Design review of a minibinder against Bacillota MutT

Target, DNA mismatch repair protein MutT from Bacillota (possibly a single domain): MPKLELTNMVMIQDKQTGKVIVQDRIISWKGLSFPGGHVEENESFVDSAIREVKEETGLDVWNLKSCGVIHWLNNKTLDRYIVFLYKTSDFSGELITDCDEGKHFWMTIEDLTNTPSKNDTTKYLPMFLDGKYSEAFGSWNNDELWEIVYK

Starting binder, 70 residues: SLPLSEEELVEQARGLMQKMREVKDAADAGDPEAQARYKYLKRKLRDLIPYFIFWNGGYTEEEVQRLINQ

This is the structural model for those sequences.
Amino acid sequence: MPKLELTNMVMIQDKQTGKVIVQDRIISWKGLSFPGGHVEENESFVDSAIREVKEETGLDVWNLKSCGVIHWLNNKTLDRYIVFLYKTSDFSGELITDCDEGKHFWMTIEDLTNTPSKNDTTKYLPMFLDGKYSEAFGSWNNDELWEIVYK
Amino acid sequence: SLPLSEEELVEQARGLMQKMREVKDAADAGDPEAQARYKYLKRKLRDLIPYFIFWNGGYTEEEVQRLINQ
Repeated sequence: MPKLELTNMVMIQDKQTGKVIVQDRIISWKGLSFPGGHVEENESFVDSAIREVKEETGLDVWNLKSCGVIHWLNNKTLDRYIVFLYKTSDFSGELITDCDEGKHFWMTIEDLTNTPSKNDTTKYLPMFLDGKYSEAFGSWNNDELWEIVYK
Repeated sequence: SLPLSEEELVEQARGLMQKMREVKDAADAGDPEAQARYKYLKRKLRDLIPYFIFWNGGYTEEEVQRLINQ
């Protein structure tokens, strides 16, 4: 029976500087990402995103704006992995700079896009930045060859 | 390309389990911050399984649990 995974990712932006909070994973899989995680059984999608931000960054956030979804389909199993995307500039508290998943820091969007490699988050920046798209869709079949298409 | 290999899965799981061990005594003694951190870490460890299975089709949950616990 096909599985459905529901997750989230939140771009938190400081209006004064234009910088966004980025998580640099340091203990296992390395790469730059935005805070986020899994939707728990008894949560709305927005409540889940707020909880994940609080747990990972220490910040309270509100007024999350939907930036659509990343939708992954495994063509062999028909499993789906959904990432609900949000952005906000409404936050309070002090950023936790070292957490169990890595380090958090403020980074300009320009620096984020110019960081070489491996940063899967840069593939989804159009979803966050200009509101043109409802979905970033990708599929794969365990042998590789996948493609992100913006809808 | 796959975002998480077996080696990366085991490394991430070991890191999370080690951090859980570091706070377990305080959590068992009733420290609210340690309890919250322990629960958070446990959820992150749990979440590795469906993530790995999605990107590495052909594994069962039991097989992944066995990999993590080795």

The binder met the target mainly through its helix 2. One end faced an acidic patch formed by target E52, E55, E56, D100 and E101, the middle crossed target H38 and E40, and the other end reached the aromatic strand residues W72, Y81 and W140. Residues below are the binder's unless marked as the target's. All structures and binding outcomes were model predictions, and experiments might show otherwise.

Round 1 tried L41A/R46Y in helix 2, and the model rated it a much weaker binder than the parent sequence. L41 had packed against target D100, and R46 had formed a salt bridge with target E40. Alanine offers less packing surface and tyrosine no positive charge, but the variant had no reliable pose in which to examine either.

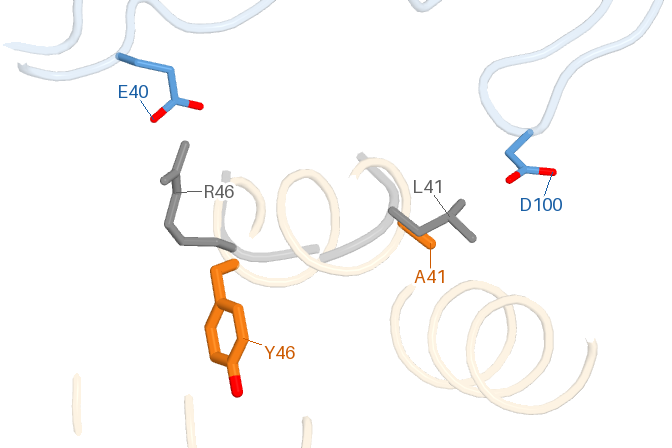
L41A/R46Y near target D100 and E40, with old side chains in gray, new ones in orange and target residues in blue. In every panel, a dashed line is a polar contact in that particular model; only those that persist from model to model count as bonds in the text.

Round 2, E8D/R43I, gave a large loss of predicted affinity and could not be placed with confidence. E8 in helix 1 had only grazed target W29, whereas R43 in helix 2 had packed on target E40 and paired with target E55. Putting a hydrophobic side chain among those acids seemed the likelier cause.

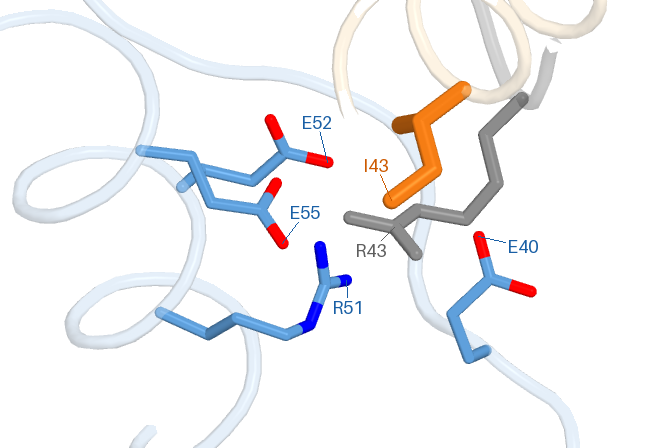
R43I laid onto the parent pose, near target E40, R51, E52 and E55.

In round 3, P50S/F54H in helix 2 was predicted to bind more weakly than the parent sequence. Serine replaced proline's packing on target E5 with a hydrogen bond. Histidine kept F54's contacts with target D79, R80 and Y81, but lost those with W72, L73 and N74, including a backbone hydrogen bond to N74. The smaller, more polar ring probably filled this site less well.

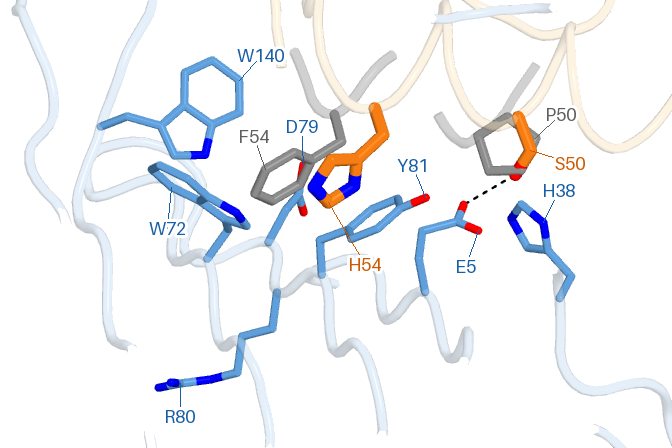
P50S/F54H with target E5, W72, D79, R80 and Y81.

With L2M/Y40R in round 4, the modelled binder engaged the target better. Y40 in helix 2 had packed on target E55 and E56 and hydrogen-bonded to E101. Arginine kept the packing and formed salt bridges with target E52, E55, E56 and E101, which plausibly outweighed its nearness to the positive target R51. In the N-terminal loop, M2 packed on target K118 where leucine had made no steady contact, and E8 also gained a salt bridge to that lysine. Neither mutation was tested alone, and both were carried into the new parent sequence.

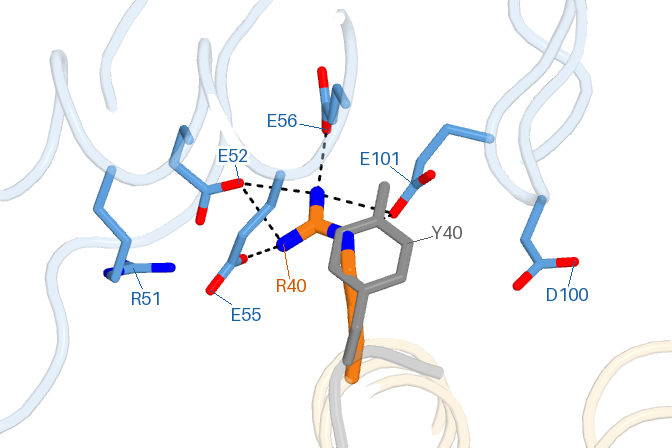
Y40R among target R51, E52, E55, E56 and E101.

Round 5's E8Q/R46Q likely made a far looser binder, according to the model. Neutral glutamines removed the charges that had paired E8 with target K118 and R46 with target E40. No dependable pose emerged, and either loss could have mattered.

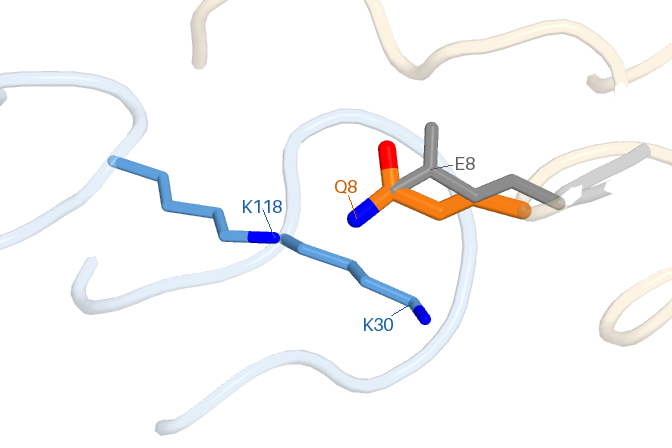
E8Q laid onto the parent pose, beside target K30 and K118.

Round 6 tested R40K/F54Y, and predicted affinity worsened sharply, leaving no trustworthy pose. Lysine keeps the charge but lacks the broad guanidinium group with which R40 had spanned the acidic patch. Tyrosine adds a hydroxyl that may not have fitted where F54 lay against target D79, R80 and Y81.

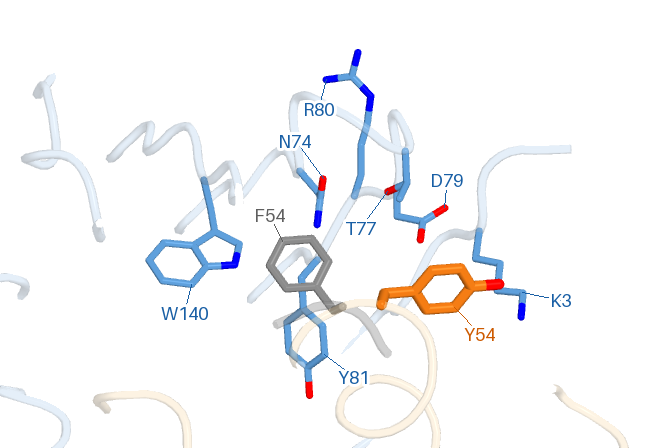
F54Y laid onto the parent pose, near target N74, D79, R80 and Y81.

In round 7, the model judged S1E/R43Y a much weaker binder and left its placement uncertain. S1, at the N-terminus, had merely brushed target K118 and N119. Tyrosine at 43, like isoleucine earlier, could not supply the salt bridge to target E55, again suggesting a need for positive charge.

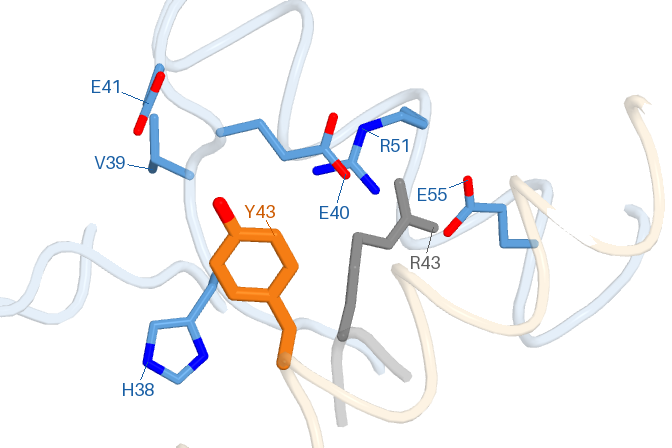
R43Y near target H38, E40, R51 and E55.

Round 8, D47N/I53K in helix 2, brought a large predicted loss. Asparagine relieved D47's like-charge approach to target E40 and hydrogen-bonded to it instead, but gave up the hydrogen bond to target H38. I53 had scarcely reached target K3, and lysine found no steady partner. The binder shifted, and helix 1 lost links to target S28, D100 and K118. The apparent repulsion at D47 may have been a price worth paying for the H38 bond.

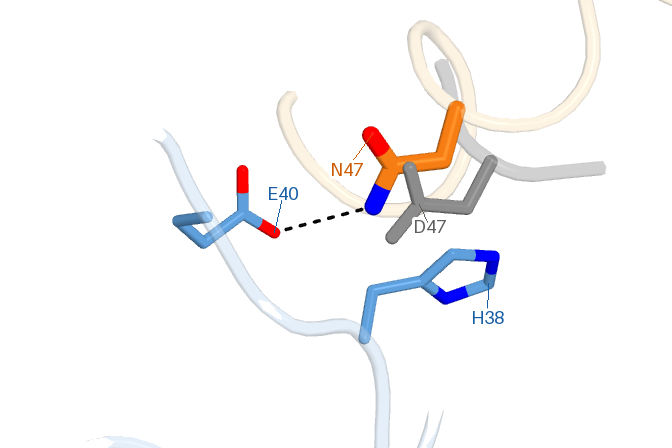
D47N beside target H38 and E40.

In round 9, R37E/P50Q in helix 2 was computed to bind far more weakly. Glutamine still packed on target E5, as proline had, but E37 turned a salt bridge with target D100 into a like-charge encounter. K19 in helix 1 also lost its hydrogen bond to that residue's backbone. The charge reversal was the more evident explanation.

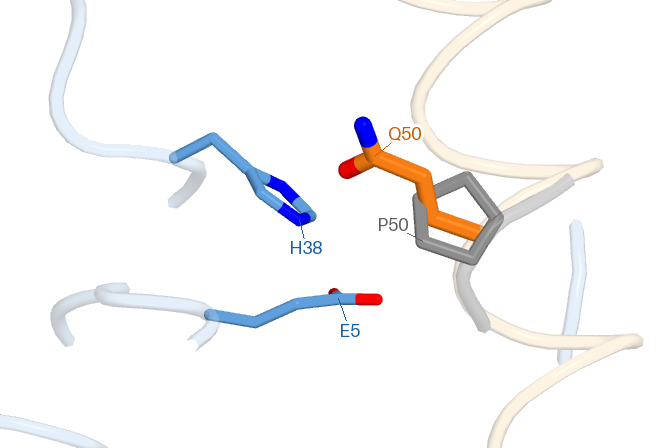
P50Q beside target E5 and H38.

With L41I/R43E in round 10, predicted engagement was much worse and no pose was convincing. Glutamate would be expected to repel target E40 and E55, which R43 had contacted. Any effect of isoleucine's branching on the packing against target D100 could not be separated from that.

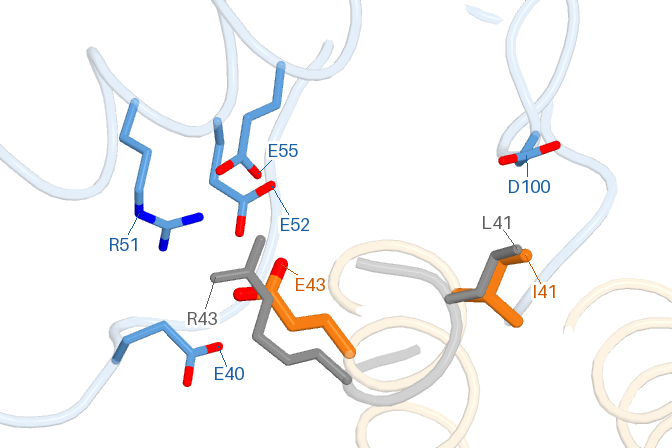
L41I/R43E laid onto the parent pose, near target E40, R51, E55 and D100.

Round 11's Q12E/L41R made a looser binder in the model. Q12 in helix 1 had packed on target I27 and K30 and hydrogen-bonded to the S28 backbone. Glutamate kept contact with target I27 and S28 and added a salt bridge to R25, while R41 added one to target D100. Elsewhere, E8 parted from target K118 and Y51 from target S28. The contacts did not clearly explain the decline, but new salt bridges were no guarantee of a gain.

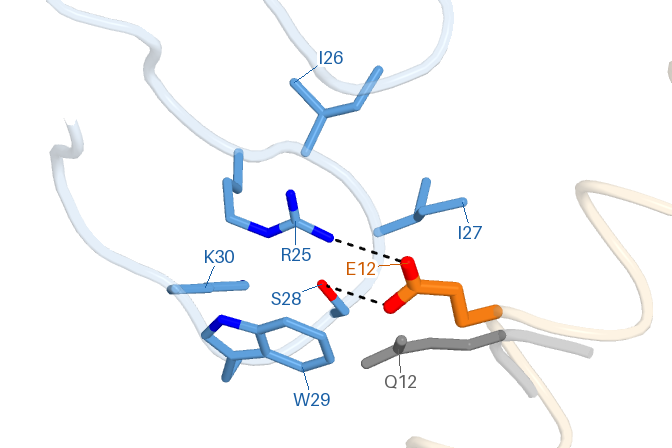
Q12E with target R25, I27, S28 and K30.

Round 12 introduced K19Y/W55E, and predicted affinity fell steeply, with no credible pose. K19 had held target D100 by a salt bridge and a backbone hydrogen bond, and W55 in helix 2 had packed on target W29, W72 and W140. The pair removed a cation from an acidic site and put an acid into an aromatic one, both plausibly costly.

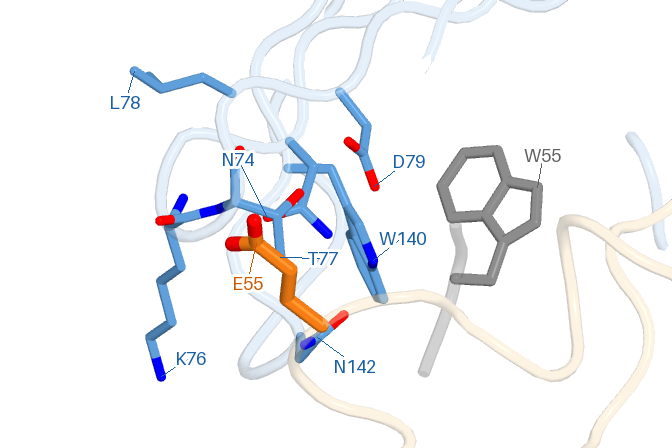
W55E laid onto the parent pose, near target N74, D79, W140 and N142.

In round 13, R40H/R43T was, by the model's reckoning, a much weaker binder. Histidine hydrogen-bonded to target E55 and E101 but formed none of R40's salt bridges. Threonine hardly reached target E40 and lost R43's pairing with target E55. Short polar side chains appeared to be poor substitutes for long cations here.

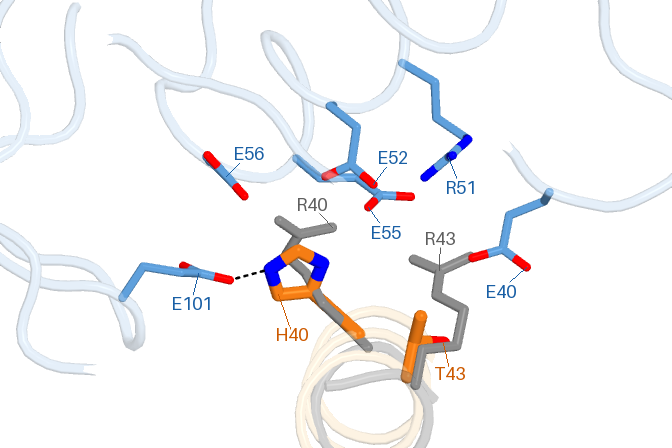
R40H/R43T with target E40, E52, E55, E56 and E101.

Round 14, D47I/E61R, gave a large predicted loss and an unresolved pose. Isoleucine could not reproduce D47's hydrogen bond to target H38, consistent with the asparagine result. In helix 3, arginine reversed the charge that had paired E61 with target K3.

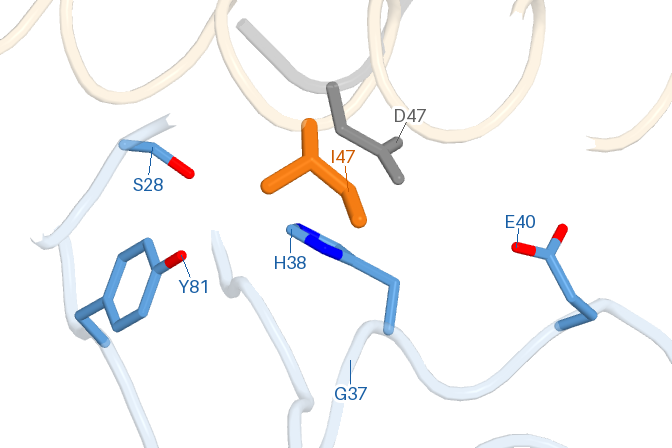
D47I laid onto the parent pose, near target G37, H38 and E40.

In round 15, R37K/W55T was expected to bind far more weakly. Despite keeping the charge, lysine only skimmed target D100 and lost the salt bridge. Threonine retained target W140 but lost W29 and W72. Reach seemed to matter at 37, and a large ring at 55.

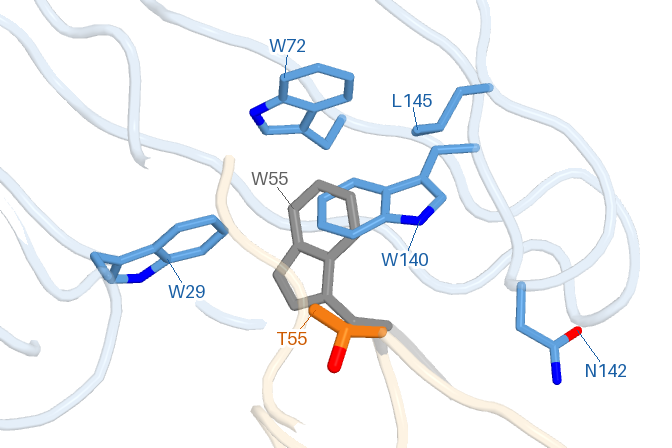
W55T with target W29, W72 and W140.

With R46K/G57A in round 16, the modelled binder engaged the target much less well and had no well-defined pose. Lysine may have been unable to match R46's pairing with target E40. Alternatively, alanine may have strained the loop after helix 2, where G57 had lightly touched target N142.

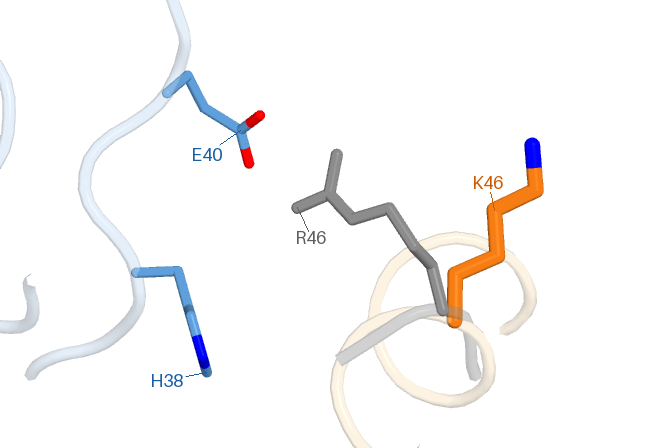
R46K beside target H38 and E40.

Round 17's P3R/L16I likely made a tighter binder, according to the model. In the N-terminal loop, P3 had only grazed target W140, whereas arginine packed on it, a contact suited to its flat, charged end. I16 in helix 1 packed on target I27 as leucine had, and L48 gained contact with target S28. The W140 contact was a plausible contributor, though it was not isolated. Both mutations were kept.

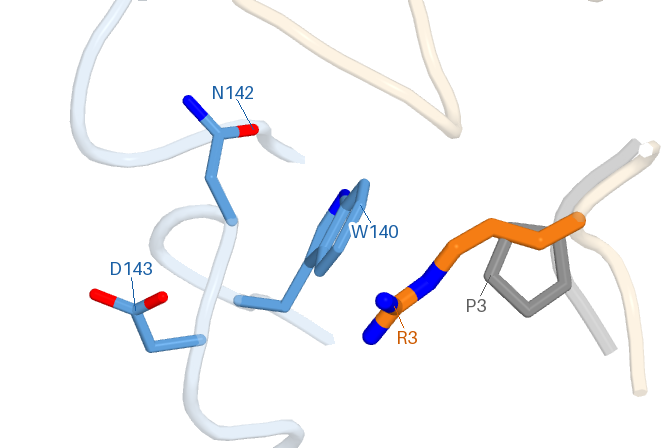
P3R with target W140, N142 and D143.

The best design carried L2M/P3R/L16I/Y40R and was predicted, with a confident interface, to bind far better than the starting binder. Its M2 now lay against target W29 and W72.

Final sequence: SMRLSEEELVEQARGIMQKMREVKDAADAGDPEAQARYKRLKRKLRDLIPYFIFWNGGYTEEEVQRLINQ

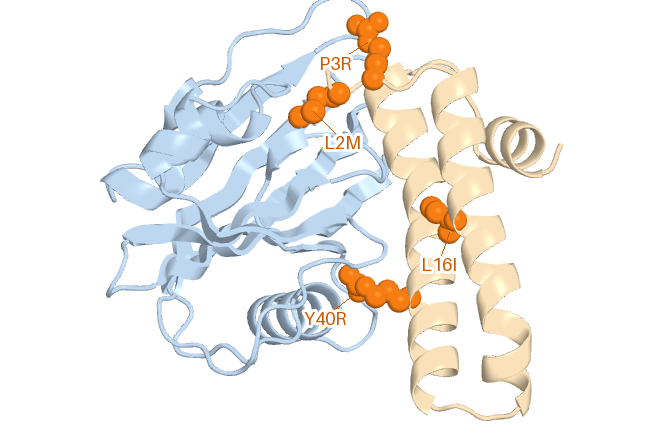
The final complex, with the target in pale blue, the binder in pale orange and side chains that differ from the start as orange spheres.

Overall, the predictions favored long cations facing the target's acids: R40, R43 and K44 at the patch around E55, E56 and E101, R37 and K19 at D100, and R46 at E40. They also favored F54 and W55 against the aromatic strands, D47 hydrogen-bonded to target H38, and an N-terminal loop that packed on the target's tryptophans. They argued against neutralizing or reversing those cations, swapping the arginines at 37, 40 or 46 for lysine, replacing D47, or shrinking or adding polarity to the rings at 54 and 55. Because mutations always came in pairs and K44 was never varied, each single-position preference remained an inference.